The starting design was a 65-residue helical minibinder set against a lipocalin-like domain-containing protein from Rhodobacterales. All structures and outcomes described here were computed, and none has been tested experimentally.

Target sequence: MHLLAGLTLLALLSFAMPARADISKFIGSYKGSADVLSADGSVQPRDMSVEIGASDKGFTVRWTSTRTRDDGTERSKSYAIRFIPSERKGIYAAAMGRNVFGHDVQLDPMQGEPYVWARLSGDTLSVYSLFVTDEGGYEIQQYDRTLVDEGLRLKFQRLRNGAPLRSVTTVLKRQ

Starting binder: MDKKKIIREYVKENYPDLSKKEREDLAERLIPLFKPLVEDEGIDEEELYEGLENVLSQMFIIDAF

Predicted structure:
Amino acid sequence: MHLLAGLTLLALLSFAMPARADISKFIGSYKGSADVLSADGSVQPRDMSVEIGASDKGFTVRWTSTRTRDDGTERSKSYAIRFIPSERKGIYAAAMGRNVFGHDVQLDPMQGEPYVWARLSGDTLSVYSLFVTDEGGYEIQQYDRTLVDEGLRLKFQRLRNGAPLRSVTTVLKRQ
Amino acid sequence: MDKKKIIREYVKENYPDLSKKEREDLAERLIPLFKPLVEDEGIDEEELYEGLENVLSQMFIIDAF
């Protein structure tokens, strides 16, 4: 009797889906700001927004960063990257688009082009970018967005050959 | 539809802060990356725009917080 009950329990546990990356908690729109200290000692506020949306086989991260220049004009940059599941649990490849290729776009880090991927682990969604620099070293950027009560805590790091170039931490409030 | 022309015009319209030479070089880099799309008579303009946005976002994701 005990062996049959034990086997039944193990069989039920064996049916758990192994690659269950749950983006649903991240879906939404978020806004925040940070002050960025420049080399000349000035402080430039950076306004940022991110929208995370579901897609057929993955998710899209769309974000906008806006800064106010010294002359009062604003400059905005917007990005949208679609991520699709890889063969590895919780790891997503950056895709060209849903309907046309069926393949990941393979940029060339050896020509200084970033290789971009995402990782979903616990309450943190991470986006990475890696490339080979002109001098033959590397840069890596890491954007960690962690679920908090108000929305997402962003922790950004940019490293060159292991040395920090820039770090930013702020809270993006759920809209 | 002339897909190579669309790629060149997309870069011109969306990357005005690059120099003319830089935009031309960027477009010439994008064309071989998009070879399946350029050669596929069945894709539409919206699919090409989505691909361009995704690839260019990956190329230019520097300090994108």

The binder leaned mainly on its third helix. There, E53 formed a salt bridge with target R62, while N54, S57 and Q58 hydrogen-bonded to the target backbone. Binder V55 and M59 rested on target loops, and residues 61 to 65 lay against strands bearing the target's aromatic W63, Y79, Y143 and F156. From helix 2, binder R29 paired with target E113.

In step 1, carrying P to A at position 36 and E to D at position 47, the binder was predicted to interact far more weakly than the starting design. P36 in helix 2 had made no stable contact, and E47 in helix 3 had only grazed target N99 and V100. The variant could not be placed reliably, and those sparse contacts did not explain why.

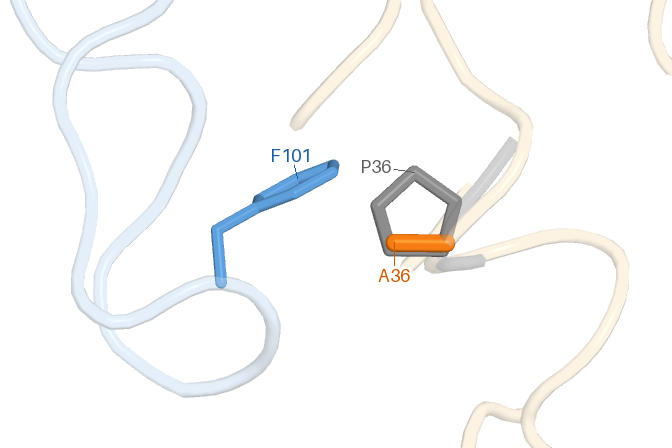
P to A at position 36 near target F101, overlaid on the earlier pose, with the old side chain gray, the new one orange and the target blue. Dashes in these pictures mark polar contacts in a single prediction; the discussion ignores those that don't recur across predictions.

With E to H at position 50 and N to D at position 54, step 2 was expected to lower affinity sharply. In helix 3, E50 had brushed target R82, and N54 had bonded to that residue's backbone. No dependable binding position emerged. Aspartate lacks asparagine's side-chain hydrogen-bond donor, a possible cause, though the mutations were not separated.

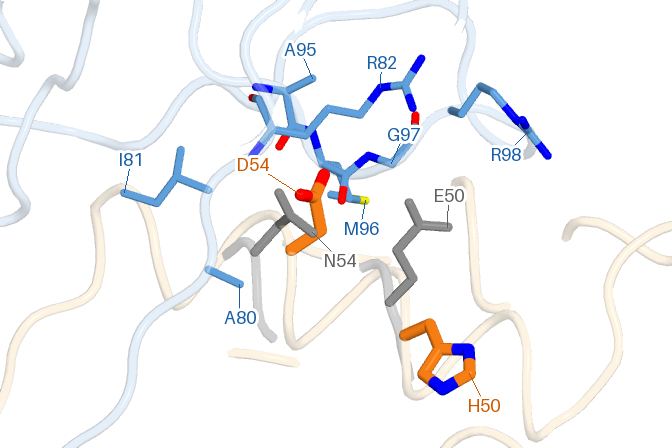
E to H at position 50 and N to D at position 54, overlaid on the earlier pose near target R82 and A95.

According to the model, step 3, I to G at position 62 and F to I at position 65, increased binding. At the end of helix 3, I62 had touched target F131, whereas G62 made backbone hydrogen bonds to target Q141 and R158. The terminal I65 kept target V36 and F156, exchanged R46 and V168 for M48 and Y143, and bonded through its backbone to target R166. Smaller residues may have let the tail settle better, although binder I61 and D63 lost their bonds to target Q141. Both mutations were kept.

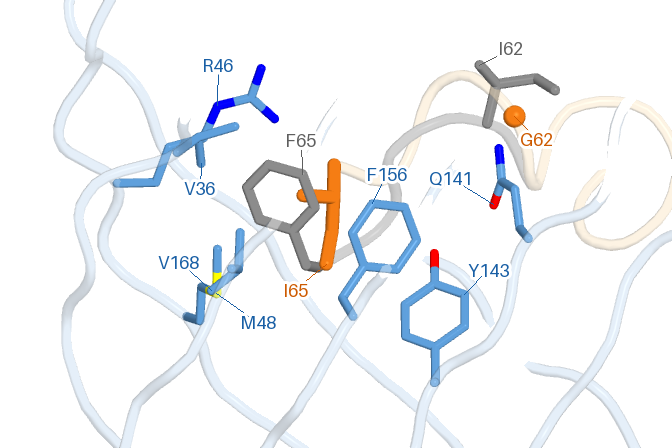
I to G at position 62 and F to I at position 65, among target V36, M48, Q141, Y143 and F156.

The step 4 variant, N to H at position 14 and L to V at position 33, was predicted to bind more tightly than the best design so far. In helix 1, position 14 lost a faint contact with target K77. In helix 2, position 33 went from skimming target V105 and L107 to skimming M96. These marginal contacts left the gain unexplained. Both mutations were carried forward.

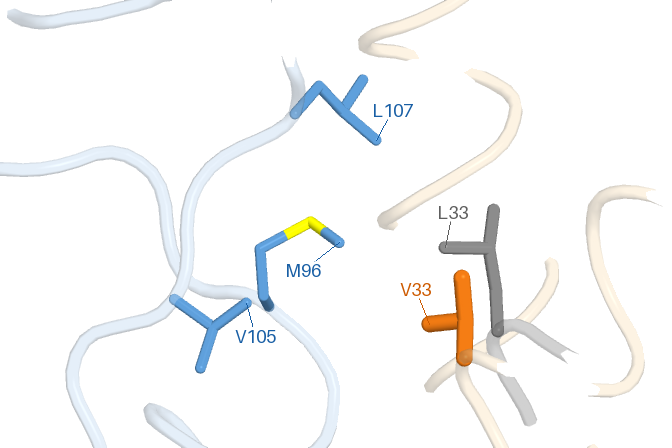
L to V at position 33, beside target M96, V105 and L107.

Bearing G to S at position 51 and Q to I at position 58, the step 5 binder formed a much weaker modelled interaction. In helix 3, S51 gained contact with target F101. I58 retained glutamine's packing against target I81, A94 and V116 and added L107, but lost the hydrogen bond to the backbone of target A95. Extra nonpolar contact perhaps could not replace that bond.

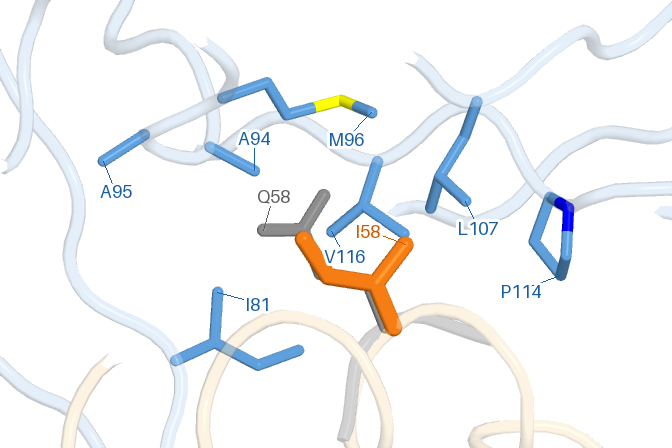
Q to I at position 58, among target I81, A94, A95 and V116.

Given P to E at position 32 and G to S at position 51 in step 6, affinity was expected to stay about level. Position 32 in helix 2 had no lasting contact either way, and S51 only grazed target M96, G97 and R98. Neither mutation was kept, but tolerance of serine here suggested that position 58 had been the trouble in step 5.

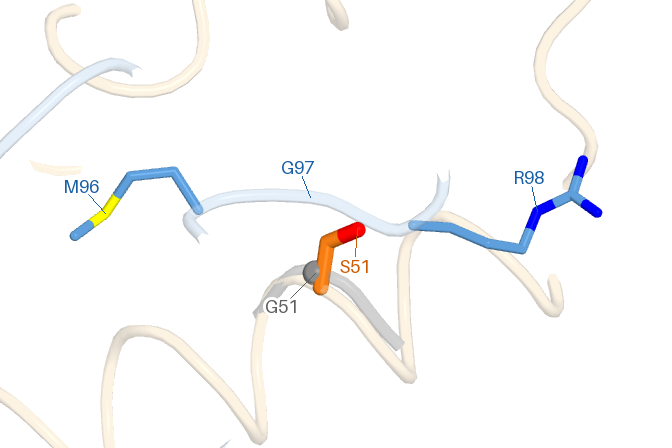
G to S at position 51, near target M96, G97 and R98.

In the model, step 7, F to L at position 34 and L to D at position 37, strengthened binding. In helix 2, L34 came into light contact with target M96. L37 had rested on target G97; D37 kept that contact, reached target R98 and hydrogen-bonded to its backbone. Binder V33 also gained target L107. A carboxylate plausibly suited a loop offering backbone donors and a positive charge. The pair joined the best design so far.

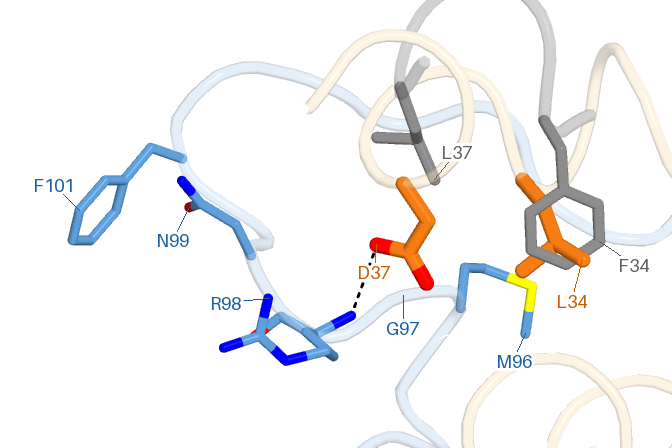
F to L at position 34 and L to D at position 37, along target M96, G97 and R98.

The step 8 variant, D to Y at position 17 and I to V at position 65, was predicted to bind about as well as the best design so far. Binder loop position 17 traded a salt bridge with target R75 for a glancing contact with K77, and the shorter V65 lost target M48. New contacts from binder P36, D37 and D40 to target N99 may have compensated. Neither mutation was retained.

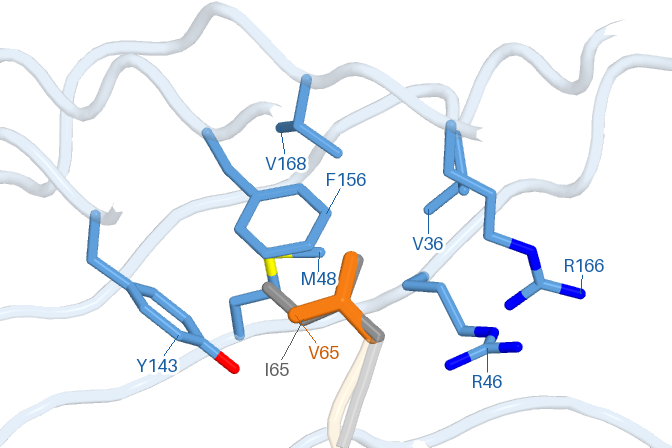
I to V at position 65, among target V36, M48, Y143 and F156.

Carrying V to L at position 33 and K to R at position 35, the step 9 binder made a weaker predicted interaction. Position 33 switched from target L107 to F101, and position 35, previously unengaged, bonded to the target backbone from R98 to V100. However, binder R29 and D37 lost their bonds to target Q106 and R98, respectively. Helix 2 seemed to have gained contacts at the expense of better ones.

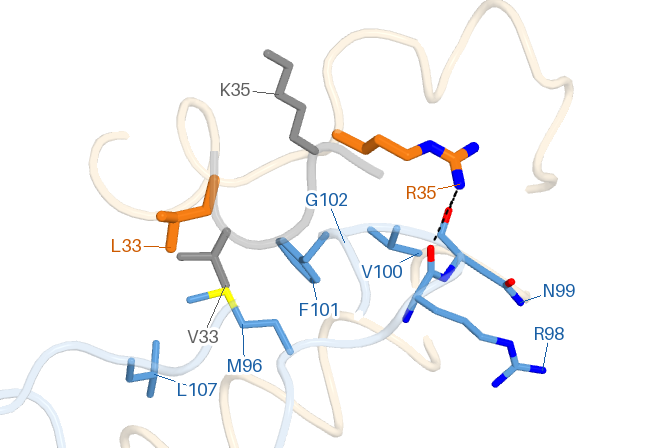
V to L at position 33 and K to R at position 35, near target R98, N99, F101 and L107.

With R to N at position 29 and F to W at position 60 in step 10, affinity was expected to fall steeply. The short, neutral N29 kept neither arginine's salt bridge to target E113 nor its bond to the backbone of target Q106. Either aromatic residue at position 60 in helix 3 merely brushed target Y79, so the missing arginine was the likelier cause.

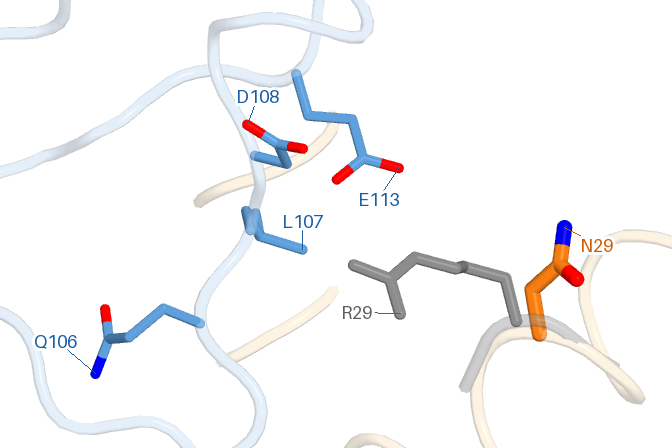
R to N at position 29, near target Q106 and E113.

The model indicated that step 11, P to W at position 32 and N to I at position 54, decreased binding. W32 pressed more fully against target V105. I54 lay against target A80 and R82 but could not reproduce asparagine's bonds to the backbone of target R82 and A95. As in step 2, losing the amide may have mattered, though binder D17 and R29 also lost polar contacts.

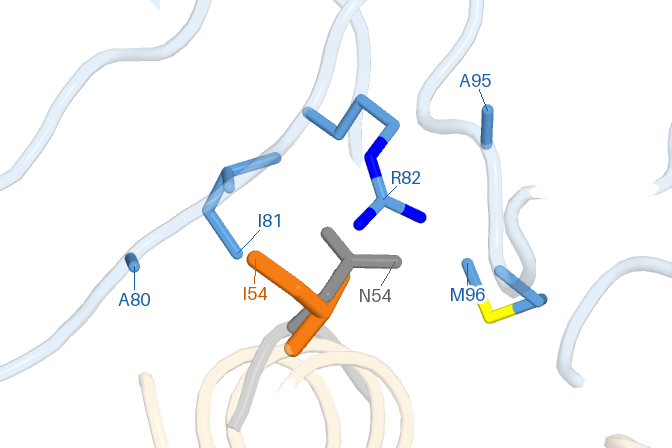
N to I at position 54, beside target A80, R82 and A95.

The step 12 variant, N to Y at position 54 and A to W at position 64, was predicted to bind far less tightly, and its placement was uncertain. It removed the same amide, and put a large ring where binder A64 had nestled against target W63 and Y79. Crowding was plausible but unproven.

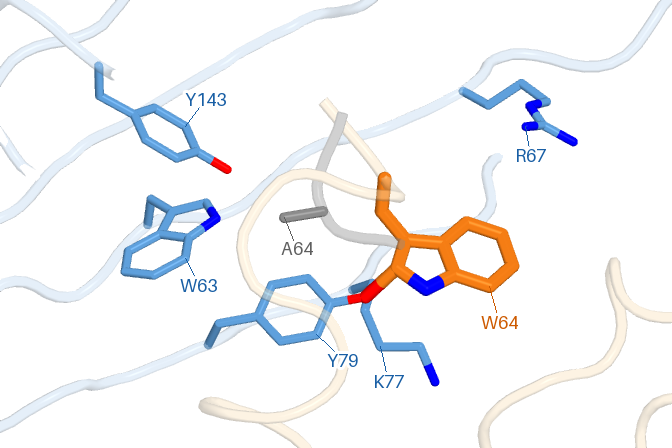
A to W at position 64, near target W63, Y79 and Y143.

Bearing P to F at position 36 and V to T at position 55, the step 13 binder had a weaker computed interaction. Position 36 still only skimmed target N99. V55 had packed against target M96, whereas T55 just grazed L107, and binder E47 lost its salt bridge to target R98. Threonine's hydroxyl may have suited this nonpolar patch poorly.

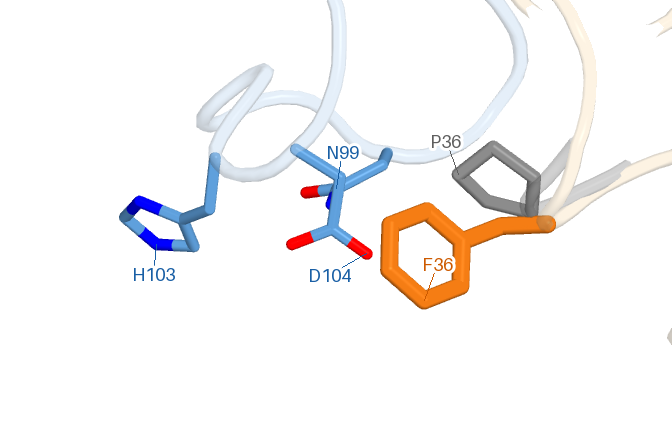
P to F at position 36, near target N99, H103 and D104.

Given Q to M at position 58 and M to Q at position 59 in step 14, affinity was expected to drop greatly. M58 preserved the packing and added target M96, but lost the bond to target A95. Q59 made only faint contacts where methionine had rested on target L107. The swap probably put polar and nonpolar groups each in the less suitable place.

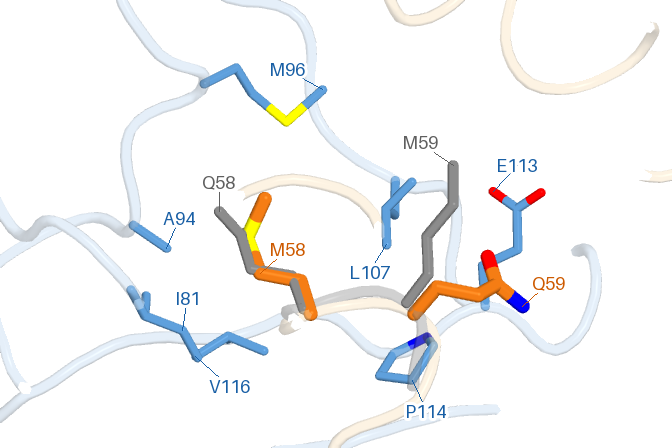
Q to M at position 58 and M to Q at position 59, among target I81, A94, M96 and L107.

According to the model, step 15, Q to H at position 58 and I to V at position 65, greatly reduced binding. H58 added target M96 and L107 but again lacked the bond to target A95. V65 gained target V168 while losing M48 and the bond to R166. Since valine had been tolerated in step 8, suspicion fell mainly on position 58.

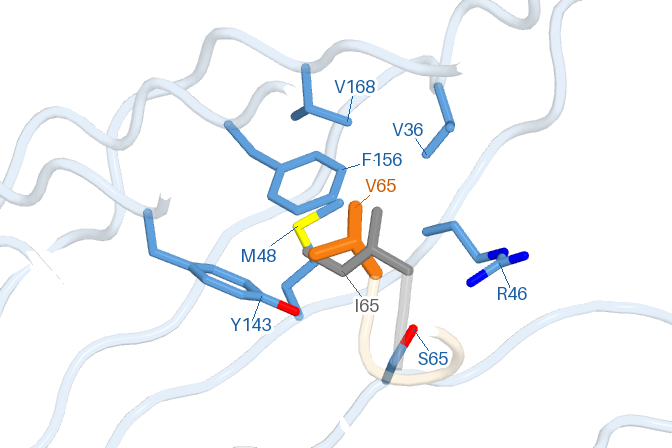
I to V at position 65, with target V36, M48, F156 and V168.

The step 16 variant, D to N at position 63 and I to V at position 65, was expected to bind less tightly than the best design so far. N63 in helix 3 kept its backbone bond to target Y79, V65 again lost target M48, and binder R29 and D37 lost their bonds to the target backbone. The removed charge, the shorter side chain or both could have contributed.

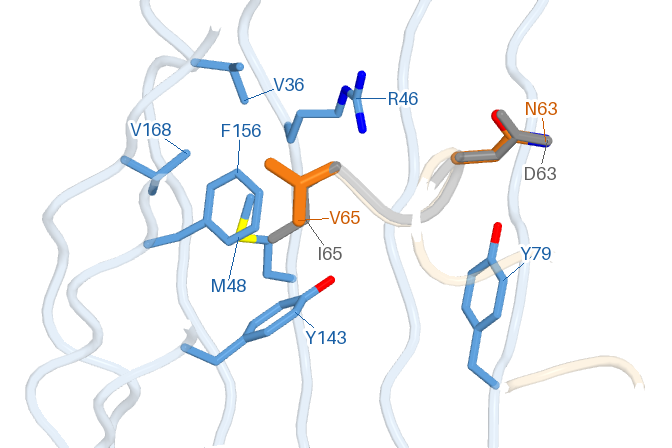
D to N at position 63 and I to V at position 65, near target M48, Y79 and Y143.

The best design overall came from step 7 and was predicted to bind far better than the start, with a confidently modelled interface. It had acquired H14, V33, L34, D37, G62 and I65.

Final binder: MDKKKIIREYVKEHYPDLSKKEREDLAERLIPVLKPDVEDEGIDEEELYEGLENVLSQMFIGDAI

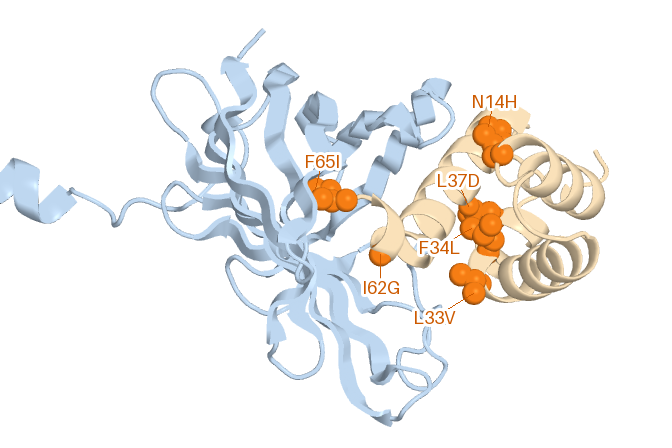
The final complex, with the target pale blue, the binder pale orange and side chains that differ from the start as orange spheres.

Mutations came in pairs, so preferences at single positions remained inferences. The predictions favored a third helix with amides at 54 and 58 to bond to the target backbone, and nonpolar side chains at 55 and 59 for target M96 and L107. Against the target's strands, they favored a compact tail, with hydrophobic I61, small G62 and A64, acidic D63, and an isoleucine at 65 reaching target M48. On helix 2, they favored arginine at 29 for target E113 and aspartate at 37 for the loop around target R98. They argued against bulk at binder position 64 and against trading hydrogen bonds to the target backbone for extra packing, most consistently at binder Q58.